# A minibinder against a Bradyrhizobium glutathione S-transferase family protein

The target is a glutathione S-transferase family protein from an unclassified Bradyrhizobium, possibly a single domain of it.

Target sequence: MRPRVWTSDWYLFQGVCNVIIFQRIVGPQFFGTITDEAAIARAMPQARAVIAELSRLLGEQPFMVGDHLSLADLQAAPQASFLSLTPDWTELTAGHSNLVAWIERLEARPSFKSTTMAELTARAQAA

Starting binder sequence: SVREFTEFFEKEFQAAMAIKDREQRLFRLGTIASEMEIIAGEMEAYRKSPDWQRLLQRVKEALQ

Structure prediction before any mutation:
Amino acid sequence: MRPRVWTSDWYLFQGVCNVIIFQRIVGPQFFGTITDEAAIARAMPQARAVIAELSRLLGEQPFMVGDHLSLADLQAAPQASFLSLTPDWTELTAGHSNLVAWIERLEARPSFKSTTMAELTARAQAA
Amino acid sequence: SVREFTEFFEKEFQAAMAIKDREQRLFRLGTIASEMEIIAGEMEAYRKSPDWQRLLQRVKEALQ
Repeated sequence: MRPRVWTSDWYLFQGVCNVIIFQRIVGPQFFGTITDEAAIARAMPQARAVIAELSRLLGEQPFMVGDHLSLADLQAAPQASFLSLTPDWTELTAGHSNLVAWIERLEARPSFKSTTMAELTARAQAA
Repeated sequence: SVREFTEFFEKEFQAAMAIKDREQRLFRLGTIASEMEIIAGEMEAYRKSPDWQRLLQRVKEALQ
């Protein structure tokens, strides 16, 4: 059984987030690649559309399907949290302060502080 | 259910392993591991599932 908000929109969100995250953080920090600004620029129109839709779905709710944390939040949040470390997040969330608050709520949870990607990113930055 | 979502992540793992570009493969595996860890940290049914934990361990081993 798939989560309630599991749709092609989540795959599109995953795809655009992963382009930006790879080009800004993962490629340079882990693999020594040079940021491909053109790839980011090509991803931004769809990223803006998906972020706007995510913001609309969240609305004034604390979580994506209501007042309870659910798989809908947990599937989107790792990429959104990682994206929030890039300068592109500031542009994408202009006018969507609810998403900024949503990610901050999730990142405060212990489950988000001990992930494999968070640990690897912290090690790369400290070096 | 936990079973159905474990089957979903098994498919995501196999798709990640089929990625030929090493850098993209390792990136995808790392995100799969992190998502599975967060879910287990928040949801007891996943945290206590041997199949979930076994799959997570397989994903983490593929990162090494």

All structures and effects on binding described here are computational predictions, with no experimental measurement behind them.

## The patches around target L71 and F22

Round 1 applies Y46L to the starting design, which serves as the first reference. Binder Y46, in the third helix, rests against target L71. Predicted affinity is essentially unchanged, and the mutation is not kept. The leucine finds no steady partner, while binder S34 trades target M117 for P78 and binder F5 loses target Q75. The tyrosine's contact therefore seems dispensable.

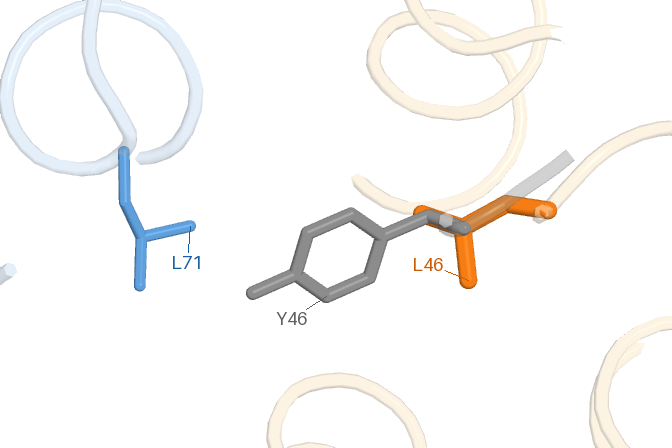
Y46L beside target L71, with the old side chain in gray, the new one in orange and the target in blue. In every panel, a dashed line is a polar contact in that particular model; the text follows the consensus of the predictions, so the two can differ.

Round 2 pairs E23L with F27W in the binder's second helix. E23 lies against target F22 and F31, and F27 against target N18, I21, F22 and V26. The pair is expected to reduce affinity, so the reference stands. The variant cannot be placed reliably on the target. Tryptophan may be too bulky for this site, but its effect cannot be separated from that of E23L.

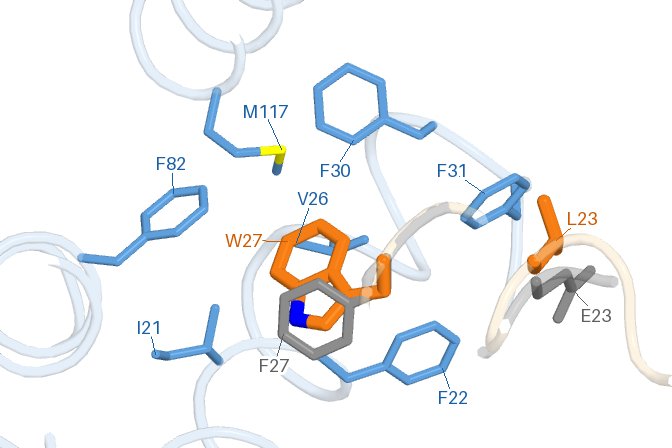
F27W and E23L overlaid on the reference pose, with target I21, F22, V26, F30, F31, F82 and M117.

## The binder's first helix and the adjoining face

In round 3, E12R reverses the charge of a first-helix residue that only grazes target Y11. Predicted affinity stays level, and E12 remains. The arginine reaches target W10, and binder A33 meets target T116. Arginine often stacks well on aromatic rings, yet here the added contact brings no evident benefit.

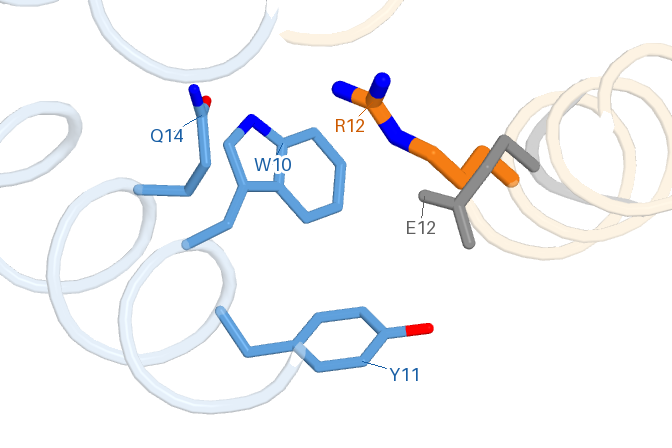
E12R with target W10, Y11 and Q14.

Round 4 makes S1F at the binder's amino terminus, where serine brushes target M1. No real change in affinity is expected, and the mutation is set aside. The ring has no lasting contact, probably because it sits on a loose chain end. Elsewhere, binder E12 engages target W10 and Y11, and binder A33 meets target T116.

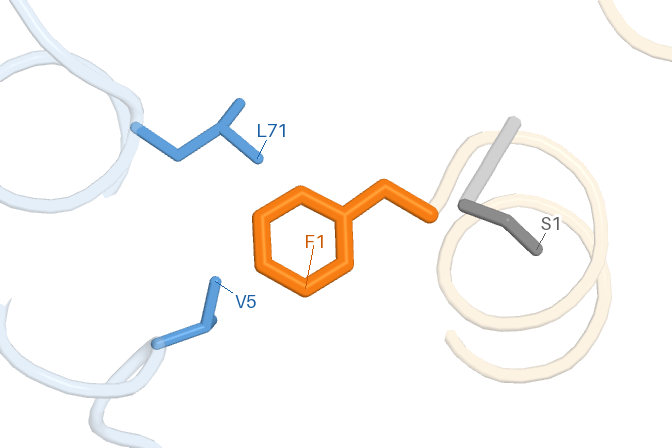
S1F with target V5 and L71.

Round 5 combines S1D, F27G and I39K. Binder S1 is peripheral, but F27 occupies the patch around target I21 and F22, and I39 lies against target L71 and L74. Predicted affinity is lower, and none of the three is kept. No dependable bound arrangement emerges. Removing a ring, putting glycine in a helix and bringing a charge up to two leucines are all plausible costs.

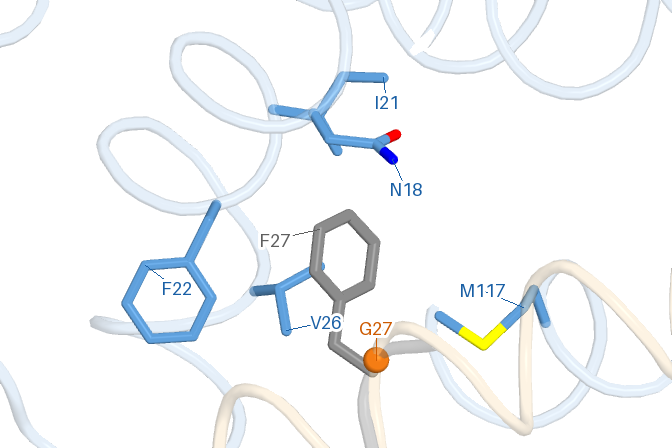
F27G overlaid on the reference pose, with target N18, I21, F22, V26 and M117.

## The second helix and the pocket beside target F112

Round 6 introduces F8Y, L26F and I38F. Binder F8 touches target W6, L26 touches target F31, and I38 sits among target P78, S111, F112 and T115. Together the mutations are expected to enhance affinity greatly, and this variant becomes the reference.

Binder Y8 now hydrogen-bonds to target W10 and Q75, and F26 spans target F31 and L120. Binder F38 lies in a largely nonpolar pocket formed by target L74, A77, L106, S111 and F112, while F27 gains target F82. The larger rings probably fill hydrophobic space more completely, although no single mutation can take the credit.

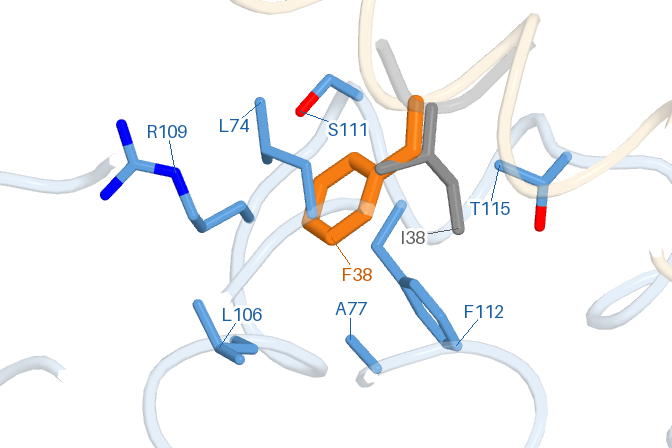
I38F among target L74, A77, L106, R109, S111, F112 and T115.

Round 7 makes S34N, F38Y and E42I along the second helix. S34 touches target P78 and M117 and hydrogen-bonds to the M117 backbone, and F38 occupies its pocket. E42 lies against target L69 and L74, with a salt bridge to target R109 and a hydrogen bond to S111. Predicted affinity is much lower, so the reference holds. The variant's position on the target is uncertain. Isoleucine cannot reproduce glutamate's polar bonds, a likely cost, and the other two side chains may crowd their sites.

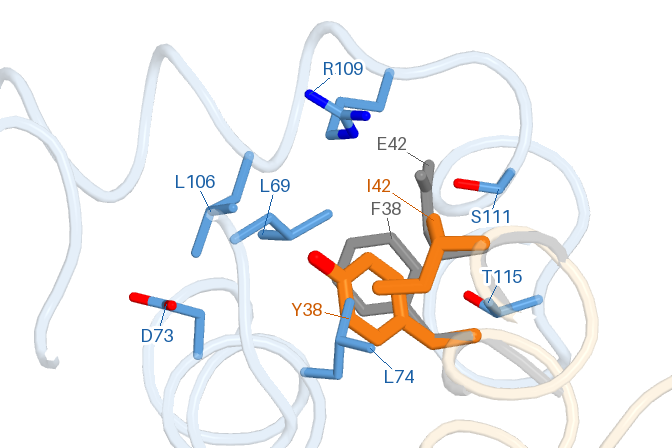
F38Y and E42I overlaid on the reference pose, with target L69, D73, L74, L106, R109, S111 and T115.

Round 8 brings F26D and E37V. Binder F26 contacts target F31 and L120, while E37 touches target T115 and hydrogen-bonds to the backbone and side chain of T116. The combination is expected to reduce affinity and is dropped. The aspartate only skims target F31, and the valine meets target S114 and T115 without the glutamate's hydrogen bonds. Binder F27 and F38 also lose target F82 and L106, respectively. Lost hydrophobic cover, lost polar bonds or both could be responsible.

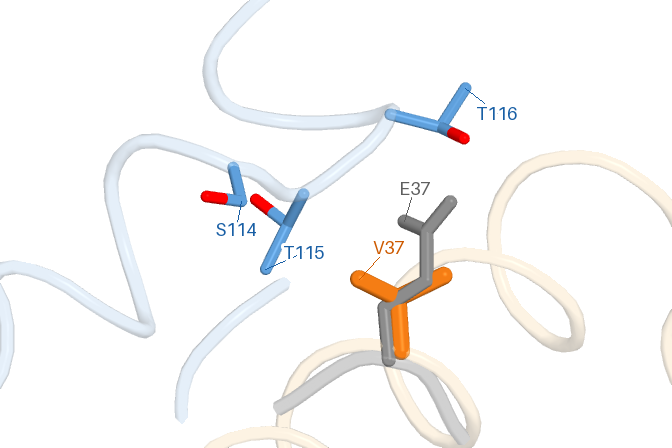
E37V with target S114, T115 and T116.

Round 9 tests F27Y, E35V and F38Y. The two phenylalanines occupy the sites at target F22 and F112, and binder E35 lies against target Q75 and P78. Predicted affinity falls, leaving the reference in place. Y27 hydrogen-bonds to target N18 but loses F22, V35 adds target W10, and Y38 hydrogen-bonds to the backbone of target L106. Burying a hydroxyl means stripping away its water, and these new bonds may not repay that cost. Valine, which favors helices less than glutamate does, may also contribute.

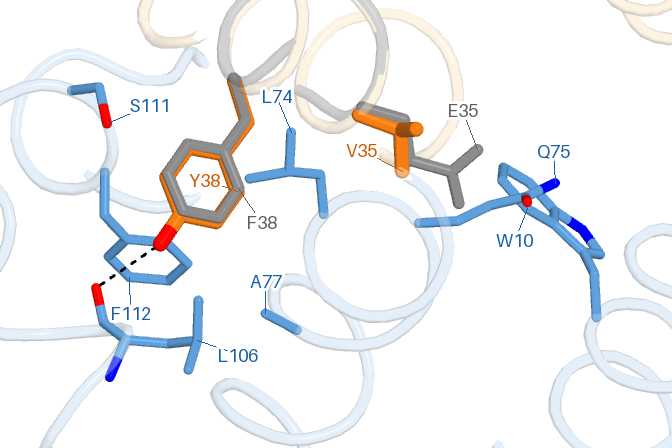
F38Y and E35V with target W10, L74, Q75, A77, L106, S111 and F112.

## The aromatic surface at target F22 and F31

Round 10 couples F5W with F27L. Binder F5 touches target L71, and F27 contacts target N18, I21, F22, V26 and F82. Affinity is predicted to be about the same, and neither mutation is adopted. W5 adds target Q75, L27 gives up target I21 and F82, and binder F26 picks up target V26. A smaller hydrophobic residue may suffice at position 27, or gains and losses may cancel.

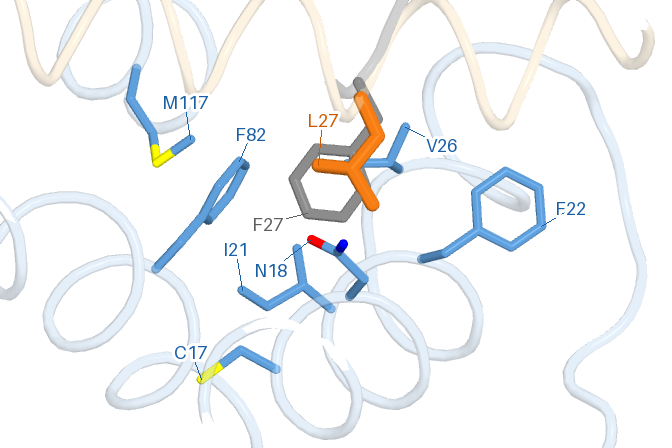
F27L with target C17, N18, I21, F22, V26, F82 and M117.

Round 11 makes K11R and E23P. Binder K11 has no regular partner on the target, whereas E23 lies against target F22 and F31. Predicted affinity is higher, and both mutations enter the reference. R11 likewise stays clear of the target, P23 keeps both phenylalanine contacts, and binder F38 gains target P78. Proline is often tolerated near the start of a helix, and its uncharged ring may suit this aromatic surface better than a carboxylate. A contribution from R11 cannot be excluded.

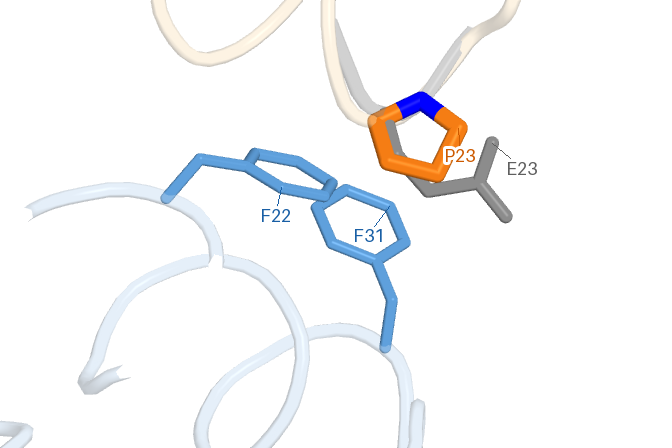
E23P with target F22 and F31.

Round 12 introduces Q24W and G30A. Binder Q24 touches target F22, and G30 has only glancing contact with target T116 and M117. The pair is expected to enhance affinity and is carried forward. W24 extends across target N18, V19 and F22, while A30 lightly touches target T116, M117 and L120. Binder F26 loses target F30, and F38 loses target P78. The indole probably covers more of the target helix, and alanine may steady the binder's own helix, but the two effects are not separated.

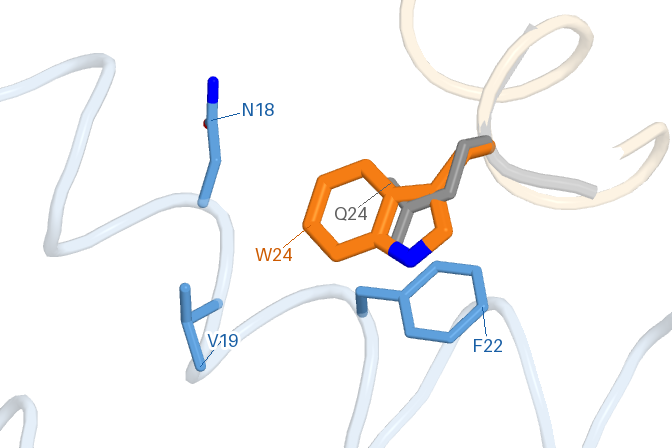
Q24W with target N18, V19 and F22.

## The rim at target L71

Round 13 combines F5Y and M43Q. Binder F5 now touches target P3 and L71, and M43, in the loop after the second helix, touches target L71 and L74. Predicted affinity holds steady, so the reference is retained. Y5 keeps the same partners, Q43 keeps only target L71, and binder F38 loses target L106. This rim appears to tolerate neutral polar groups, perhaps because water can still reach them.

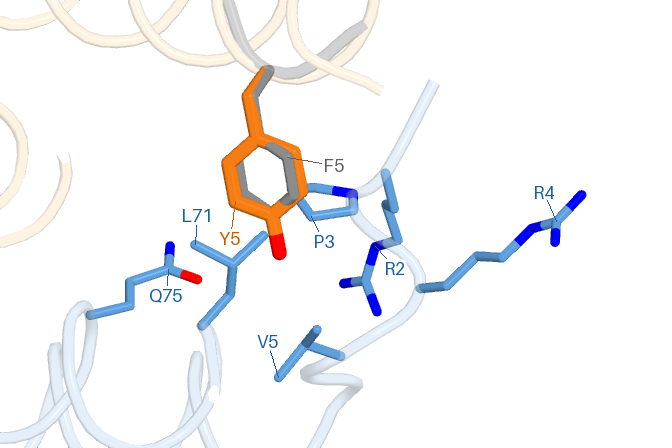
F5Y with target R2, P3, R4, V5, L71 and Q75.

Round 14 makes F5M alone, replacing the ring that meets target P3 and L71. Predicted affinity is higher, and the variant becomes the reference. M5 retains only target L71, while binder F38 loses target L106 and Y46 loses target L71. The contacts do not explain the gain. A flexible side chain may simply fit here more easily than an aromatic ring.

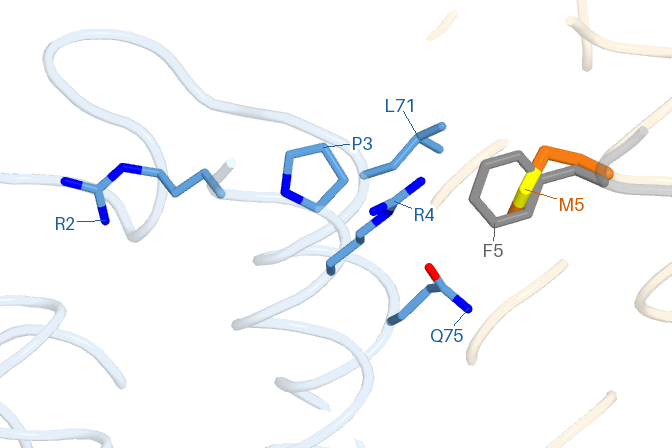
F5M with target R2, P3, R4, L71 and Q75.

## The polar contacts at target T116 and R109

In round 15, E37Q removes the charge from the binder residue that touches target T115 and hydrogen-bonds to T116. The expected effect on affinity is negligible, and E37 stays. Glutamine preserves the same contacts, including the bonds to backbone and side chain. Hydrogen bonding thus seems to matter more here than charge.

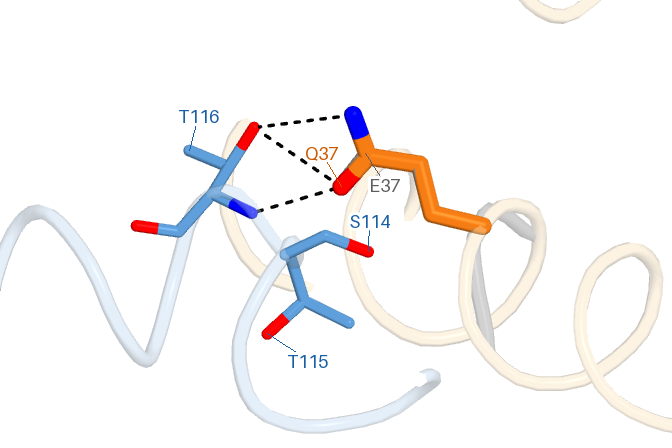
E37Q with target S114, T115 and T116.

Round 16 joins Y8N, E42Q and M43E. In this reference, binder Y8 only brushes target Q75, E42 bonds to target R109 and S111, and M43 covers target L71 and L74. The set is expected to reduce affinity sharply and is not kept. N8 has no stable contact, and E43 scarcely reaches target L74. Q42 hydrogen-bonds to target R109, S111 and the P110 backbone, but the salt bridge is gone. Farther away, binder F26 and F27 lose target L120 and F82. The missing charge pair and the lost cover over the leucines are both likely costs.

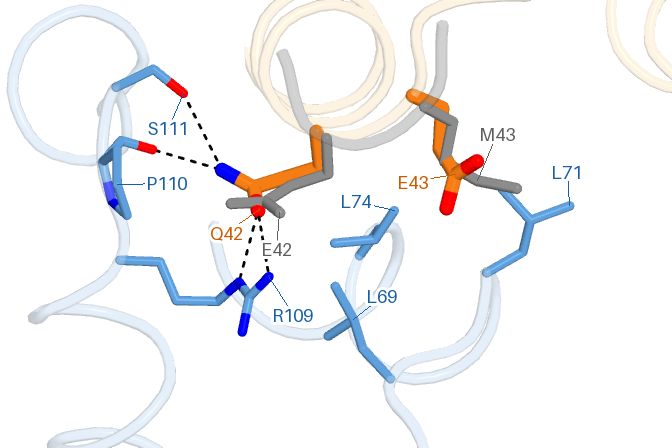
E42Q and M43E with target L69, L71, L74, R109, P110 and S111.

Round 17 makes E42K alone, at the glutamate that lies against target L69 and L74 and bonds to R109 and S111. Predicted affinity is far lower, and the reference is unchanged. No trustworthy bound structure is obtained. Lysine would replace the salt bridge with repulsion from target R109. Rounds 7 and 16 also remove this glutamate and fare much worse, which suggests that its negative charge matters.

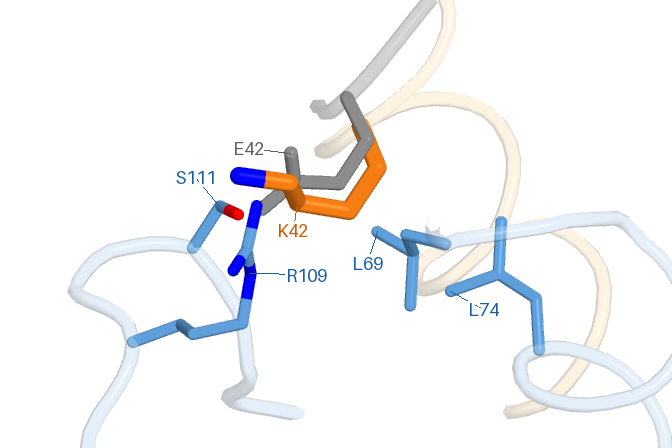
E42K with target L69, L74, R109 and S111.

## The interface as a whole

The best design is the reference from round 14, carrying F5M, F8Y, K11R, E23P, Q24W, L26F, G30A and I38F. Its predicted affinity is far higher than that of the start, and its interface is modelled with confidence.

Final binder sequence: SVREMTEYFEREFQAAMAIKDRPWRFFRLATIASEMEFIAGEMEAYRKSPDWQRLLQRVKEALQ

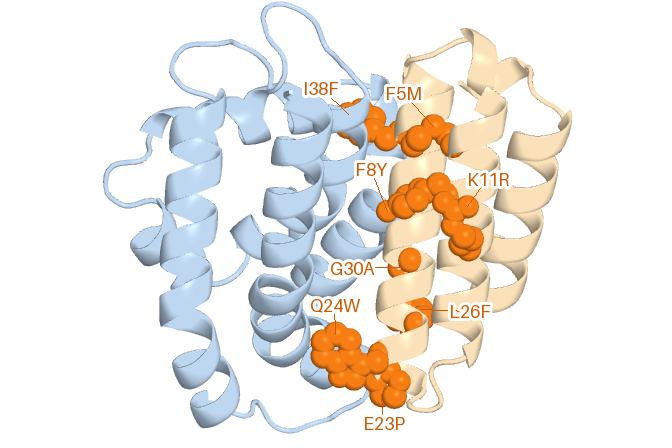
The final complex, with the target in pale blue, the binder in pale orange and side chains that differ from the start as orange spheres.

The predictions favor a binder whose second helix carries most of the interface. At one end, binder P23, W24, F26 and F27 offer nonpolar rings to the surface around target F22 and F31. Farther along, F38 fills the pocket beside target F112, while I39, M43 and a flexible M5 cover the patch at target L71. Most of these preferences rest on grouped mutations, with only M5 improving the design on its own.

Among polar contacts, the predictions most clearly favor glutamate at binder position 42, facing target R109. Position 37 accepts glutamate or glutamine for bonding to target T116, and the small S34 bonds to the backbone of target M117. Binder positions 1, 12 and 46 appear permissive. The choice most clearly disfavored is a positive charge at 42. With less certainty, the predictions also argue against charges at 26, 39 and 43, tyrosine at 27 or 38, and glycine or tryptophan at 27.